# Fitting a nanobody to the helices of a phosphopantetheine-binding protein

A helical surface that mixes hydrocarbon with charge poses a double problem. A binder has to cover the nonpolar side chains closely, yet leave the neighbouring polar groups with either a partner or access to water. The surface here belongs to a phosphopantetheine-binding protein from Streptomyces, and the binder is a nanobody. All structures and binding effects below come from computed models of the complex, not from measurements.

Target sequence: MTPVAAHLAQARDLLRGCLRPPSMSDLISDTDLLAYAGVDSLATIQLIARCEAVLDRPLTPHEAGGLDSITAVAELLATSPAAGTGTSTEGTSERGRA

Starting nanobody: QVQLQESGGGLVQAGGSLRLSCAASRSLDSIPIMNWYRQPPGMQRELVATITRSGMIAYADSVKGRFTISRDRARNTVYLQMNSLKPEDTGVYYCNAELVPRRTARVYEYWGQGTQVTVSS

Structure prediction before any mutation:
Amino acid sequence: MTPVAAHLAQARDLLRGCLRPPSMSDLISDTDLLAYAGVDSLATIQLIARCEAVLDRPLTPHEAGGLDSITAVAELLATSPAAGTGTSTEGTSERGRA
Amino acid sequence: QVQLQESGGGLVQAGGSLRLSCAASRSLDSIPIMNWYRQPPGMQRELVATITRSGMIAYADSVKGRFTISRDRARNTVYLQMNSLKPEDTGVYYCNAELVPRRTARVYEYWGQGTQVTVSS
Repeated sequence: MTPVAAHLAQARDLLRGCLRPPSMSDLISDTDLLAYAGVDSLATIQLIARCEAVLDRPLTPHEAGGLDSITAVAELLATSPAAGTGTSTEGTSERGRA
Repeated sequence: QVQLQESGGGLVQAGGSLRLSCAASRSLDSIPIMNWYRQPPGMQRELVATITRSGMIAYADSVKGRFTISRDRARNTVYLQMNSLKPEDTGVYYCNAELVPRRTARVYEYWGQGTQVTVSS
């Protein structure tokens, strides 16, 4: 398995949370250009920020401008420095407060 | 865990202004993404504005030029200044925080209780 292939699901999960509805990510192939698939600037900024949080560093302008497909996001995630890429899940999502 | 408390909603005539506040229970520097959403009557919740820890800002097209998101790090508070309000801006406005732990793609979302904004024509 290539490092990129190992991150495709991770990349799709980051994108899913930026979409309205989130299930729209299921209609986007790994190599589709996100701009043509309807990913707007608001979703793009969220995606950049999520990648920055995962990598625990800011993206360069070149990196941020290159996030044009799920594959491109996976390629970015695969370049993780010493922090590596984890798959552990902790905590839960909460929908507002009661 | 993040607790969010919105305030500043109310009834306003079209063309008026409101400023919403969202106080966070932890440092804004520890929260990668803060968002404002709104839910119009009978419709699904929609993203209105976002501000990232690094200071990137984006808006939904429907509010560009009228709404401004900002923050006060000293008070752990994010604001939404809403000008030139229209009846279609009516809805419940929610503050939302996203946490993304290192080494995972898991996004944890935290929501406030919401504040009602009603714009009369």

Residues are numbered sequentially along each chain, not by an antibody scheme. Every replacement is in the nanobody, and each candidate is built on and compared with the template, the best design so far.

At the start, the nanobody's CDR1 and CDR2 loops lie along the target helix that carries L42, I45, Q46, A49, R50 and A53. CDR3 meets the same helix and also reaches the target's Q10, L14 and D56.

## Along the helix from L42 to A53

What does I33A+Y110R do? Computed binding stays about level, and the starting design remains the template. In CDR1, I33 rests against the target's A49 and R50, whereas alanine only grazes A49. Position 110 in CDR3 makes no lasting contact as either tyrosine or arginine. The isoleucine's extra hydrocarbon appears dispensable.

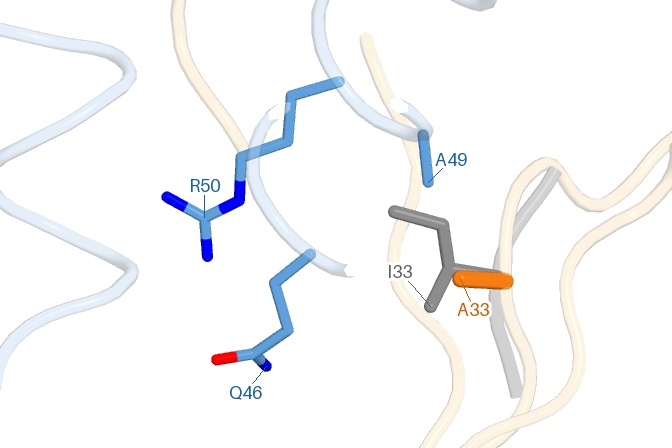
I33A near target Q46, A49 and R50, with the old side chain gray, the new one orange and the target's residues blue. In every panel, a dashed line is a polar contact in that particular model; the text counts only contacts that most of the models share.

How does T50Y fare in CDR2? It is predicted to bind worse and is set aside. T50 sits against the target's L42, but with tyrosine the complex has no reliable modelled arrangement. A ring may be too large for this space, though there are no dependable contacts to confirm that.

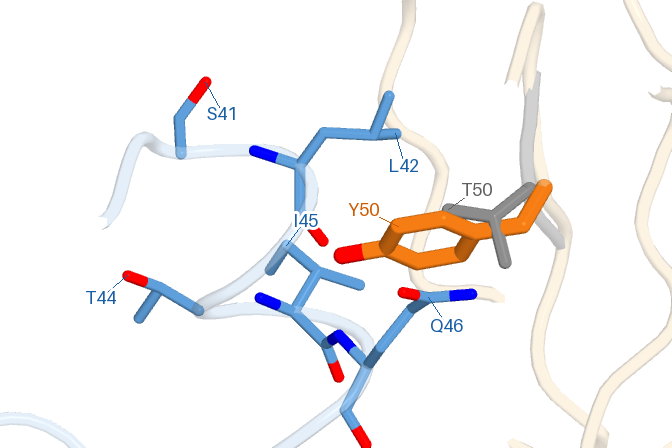
T50Y laid onto the earlier design's pose, with target S41, L42, T44, I45 and Q46.

What follows from I33F+V107L? The pair is predicted to be tolerated, without displacing the template. F33 covers the target's A49 and R50 as isoleucine did, and L107 in CDR3 keeps valine's contact with R50. The nanobody shifts, however, and its E98 loses a hydrogen bond to target Q46 while its R102 stops lying against target D56. The added bulk brings no net gain.

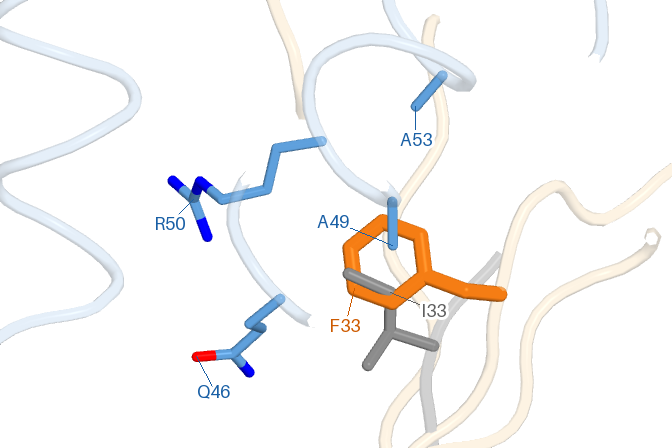
I33F with target Q46, A49, R50 and A53.

## The reach of CDR2 and CDR3

Does M56W alter the picture? Predicted binding is about the same, so methionine stays. This CDR2 residue lies over the target's nonpolar I45, I48 and A49. Tryptophan keeps I45 and I48 but exchanges A49 for A64, which suggests that the patch accepts either a flexible hydrophobic chain or a broad ring.

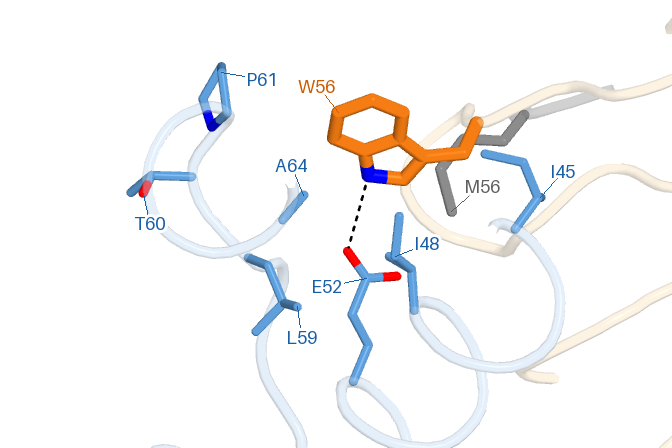
M56W with target I45, I48, E52, L59, T60, P61 and A64.

What happens with R102I+R106Q in CDR3? The pair is expected to make little difference and is not kept. R102 both leans on the target's D56 and forms a salt bridge with it, and isoleucine preserves only the touch. Neither arginine nor glutamine at 106 holds a stable contact. The charge pair with D56 seems to add little, perhaps because water competes for both partners.

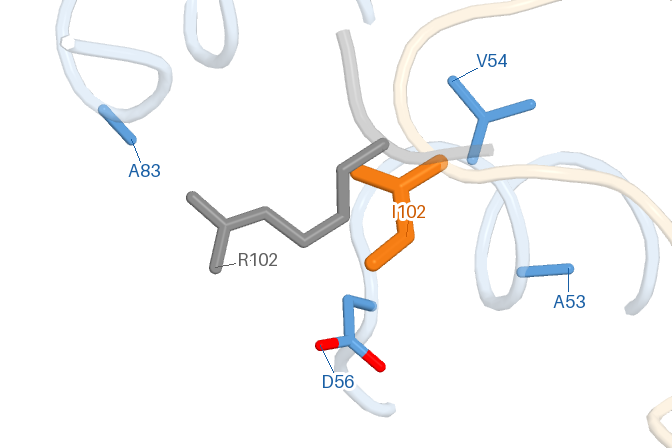
R102I with target A53, V54, D56 and A83.

## Where CDR1 and CDR3 meet the helix

What is the effect of I33V+P101D? Computed binding goes up by a large margin, and this candidate becomes the template. The local contacts hardly explain it. V33 gives up isoleucine's close fit against target A49 and R50 and only brushes Q46 and A49, while position 101 in CDR3 skims target V54 both before and after.

The larger change is a shift of the whole nanobody. Its V107 now reaches target L14 and its E109 forms a salt bridge with target R16, while framework Y37 loses its hydrogen bond to target R20. Shortening one side chain and freeing the loop from proline may allow better seating, but neither replacement can be credited alone.

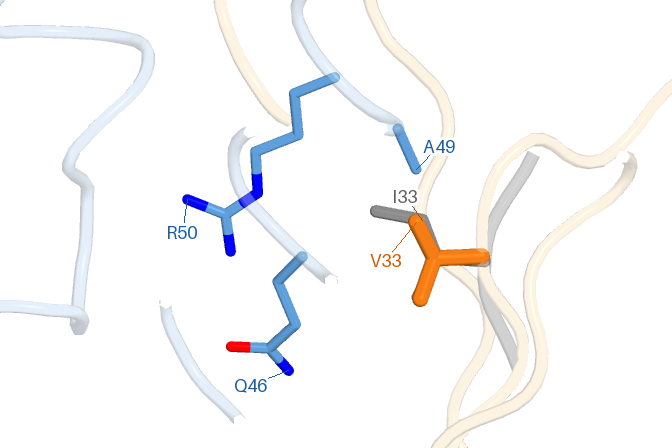
I33V with target Q46, A49 and R50.

Where does E98W+T104S in CDR3 lead? It is predicted to be very damaging and is discarded. E98 hydrogen-bonds to the target's Q46 and forms a salt bridge with R50. Tryptophan lies against Q46, A49 and R50 but replaces neither bond, and serine at 104 loses threonine's faint contact with target Q10 and D13.

The nanobody moves, and its A105 and V107 leave target L14 while its V100 leaves R50. New contacts, including a salt bridge from binder R53 to target D56, do not compensate. Losing the acidic partner of Q46 and R50 is a plausible cause, although E98W is not tested alone.

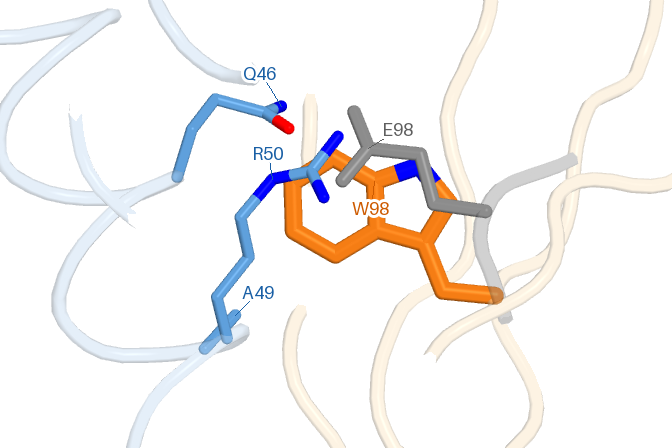
E98W with target Q46, A49 and R50.

How does P32M+T52S compare? It is a much poorer predicted binder, and the template stands. Methionine in CDR1 touches the target's A53 just as proline does, while serine in CDR2, lacking threonine's methyl group, nearly loses target A49. Binder V33 gains contact with Q46, but the bridge from binder E109 to target R16 disappears. Alanines offer a shallow surface, so either the long methionine or the trimmed serine could spoil the fit.

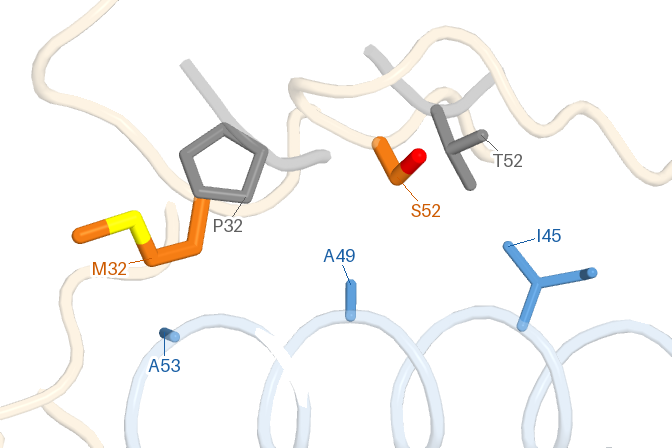
P32M and T52S with target I45, A49 and A53.

## CDR2 beside L42 and I45

What comes of A58Y? Computed binding drops sharply, so alanine is retained. Both side chains contact the target's L42, and the much larger tyrosine finds no additional partner. The distant salt bridge between binder E109 and target R16 is lost. The ring may prop the nanobody away from its earlier seating.

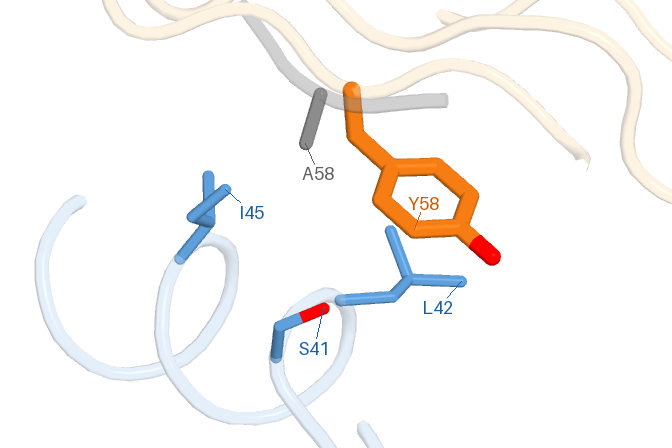
A58Y with target S41, L42 and I45.

How does T50Y behave on the present template? It is expected to hurt badly and is again left out. Threonine here lightly touches the target's L42, I45 and Q46, whereas tyrosine presses against I45. That closer contact comes with losses elsewhere: binder N35 no longer hydrogen-bonds to Q46, V107 leaves target L14, and E109 parts from target R16. Both attempts at this position suggest too little room for an aromatic ring.

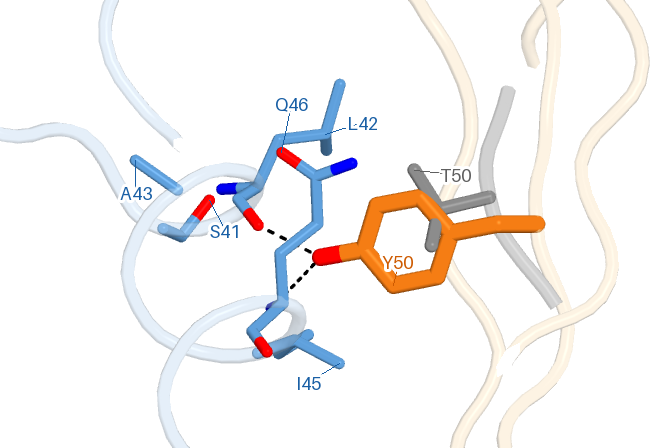
T50Y with target S41, L42, A43, I45 and Q46.

## CDR1 and the flank of CDR2

What does P32V bring in CDR1? It is predicted to be advantageous and joins I33V and P101D in the template. Proline contacts the target's A53, while valine spans both A49 and A53, one helical turn apart. Binder V33 also settles against target Q46, and binder T52 against I45. This single replacement suggests that a compact, branched side chain suits the shallow surface formed by the alanines.

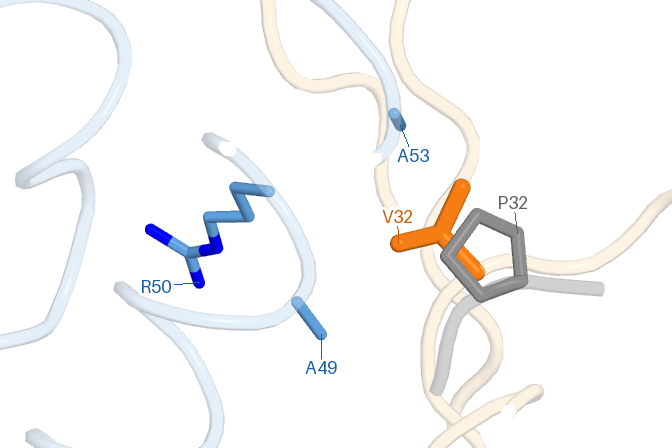
P32V with target A49, R50 and A53.

Does Y59I in CDR2 matter? Predicted binding is essentially unchanged, and tyrosine stays. Either residue makes only glancing contact with the target's L42. Binder M56 loses its contact with target I45, at no evident overall cost.

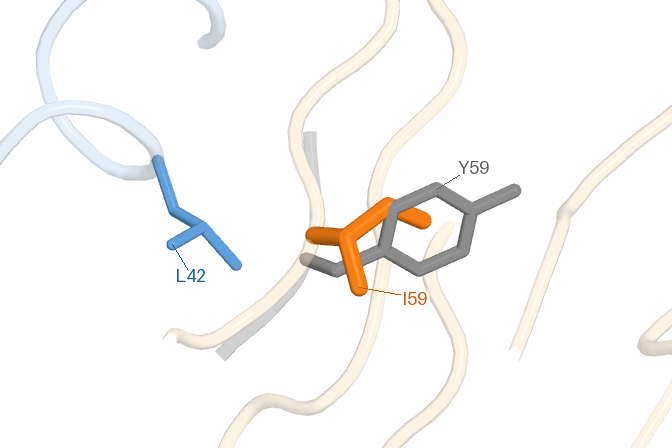
Y59I with target L42.

What results from V32L+I57V? The candidate is predicted to bind far worse and is dropped. In the template, V32 covers the target's A49 and A53, and I57 in CDR2 just reaches I45. The new complex cannot be placed with confidence, so its contacts offer no explanation. Leucine may be too long at 32, as methionine may have been, but each came with a second replacement.

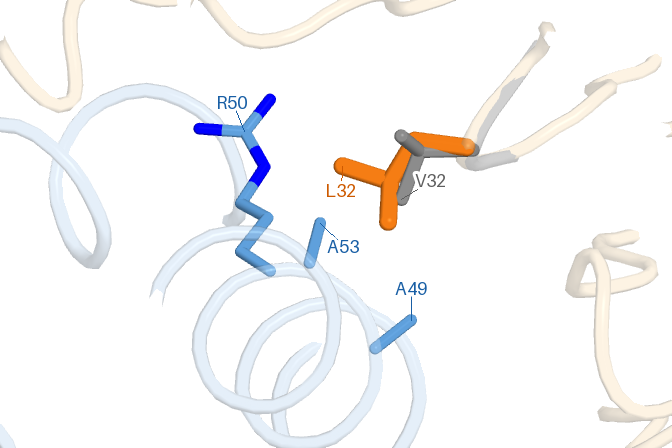
V32L with target A49, R50 and A53.

How is Y59L received? It is predicted to be tolerated, and the template is unchanged. Leucine skims the target's L42 as tyrosine does, although binder R102 slips off target A53. With isoleucine giving a similar result, position 59 looks peripheral and seems not to need a ring.

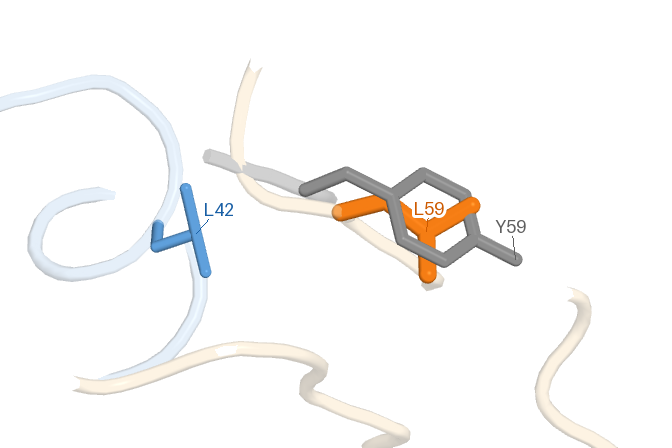
Y59L with target L42.

## Around R50, L14 and R16

What is the outcome of S54D+V100A? The pair is expected to hurt severely and is not adopted. S54 in CDR2 lies just within reach of the target's E52, and V100 in CDR3 rests on R50 and A53. The candidate yields no trustworthy arrangement. Aspartate could repel E52, and alanine could leave a gap over the helix, but these possibilities cannot be separated.

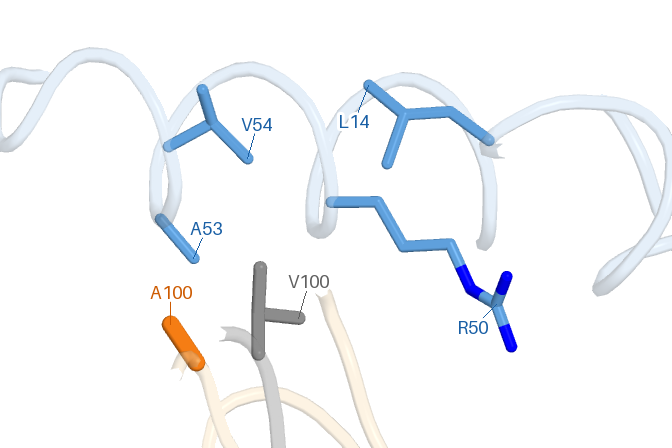
V100A with target L14, R50, A53 and V54.

What difference does E109Q make in CDR3? Computed binding holds roughly steady, so glutamate remains. The neutral glutamine gives up the salt bridge with the target's R16 and only brushes R50, and binder R102 loses contact with target A53. The bridge therefore appears dispensable. Its disappearance in several poorer predicted binders is more likely a symptom of altered seating than the cause.

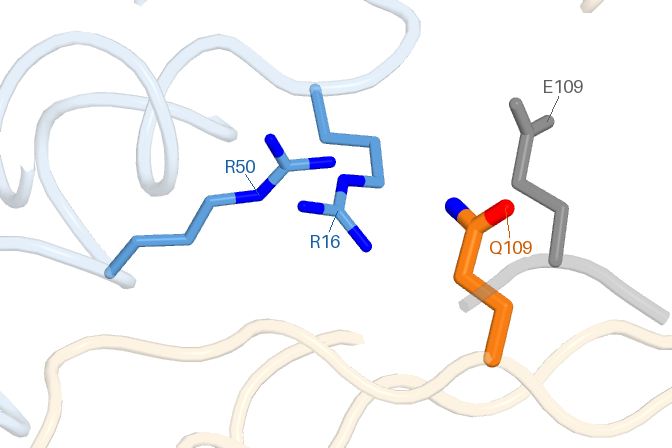
E109Q with target R16 and R50.

How does R106E+V107G turn out in CDR3? It is predicted to be strongly damaging and is not carried forward. V107 nestles among the target's L14, R16 and R50, whereas glycine keeps only a trace of contact with R50. R106 grazes target D13, and glutamate makes no stable contact. Binder V100 and R102 both leave target A53. New hydrogen bonds from binder Y37 to target R20 and from binder S54 to target E52, along with V32 touching R50, do not make up the loss.

Since L107 and Q106 were tolerated in earlier pairs, the likely problem is the missing hydrophobic side chain, a loosened loop, or a negative charge near D13.

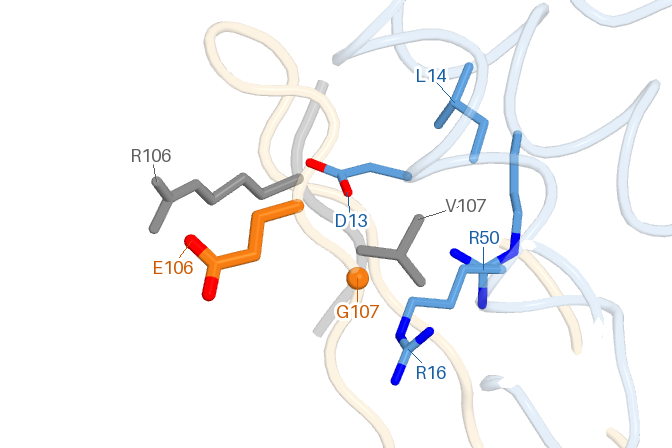
V107G and R106E with target D13, L14, R16 and R50.

## The resulting design

The best design overall carries P32V+I33V+P101D. It is predicted to bind far better than the starting nanobody, and its interface is modelled with confidence.

Final nanobody: QVQLQESGGGLVQAGGSLRLSCAASRSLDSIVVMNWYRQPPGMQRELVATITRSGMIAYADSVKGRFTISRDRARNTVYLQMNSLKPEDTGVYYCNAELVDRRTARVYEYWGQGTQVTVSS

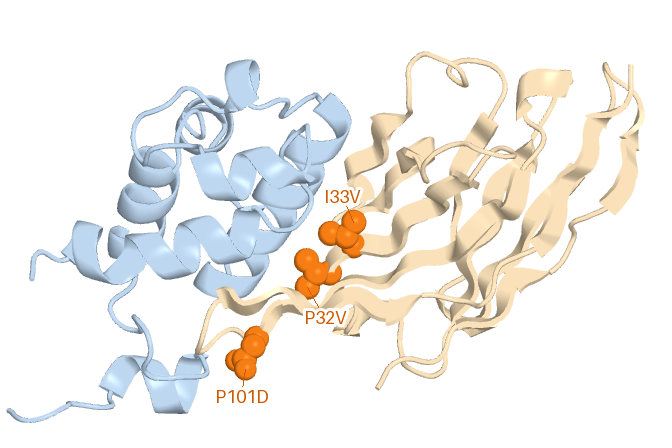
The whole final complex, with the target pale blue, the binder pale orange and the side chains that differ from the start as orange spheres.

## What this target wants from a binder

The predictions favor close, compact coverage of the target helix from L42 to A53. Valine at binder position 32 spans A49 and A53, and it is the only gain traced to a single replacement. V33 and D101 are favored as a pair. Binder T50, T52 and A58 provide small side chains along L42, I45 and A49, supported by framework L47, while position 56 accepts a larger hydrophobic group over I45 and I48.

The target's Q46 and R50 appear to want polar partners, supplied by binder N35 and E98. Binder V100, A105 and V107 add nonpolar cover from A53 and R50 across to L14. The evidence for keeping positions 52, 98, 100 and 107 comes from paired replacements and is less certain. The salt bridges to target D56 and R16 seem optional, and binder position 59 is forgiving.

The models argue most clearly against tyrosine at binder position 50 or 58. More tentatively, they disfavor long side chains at 32, a bulky aromatic in place of the acid at 98, trimming 52, 100 or 107, and placing acids beside the target's E52 or D13.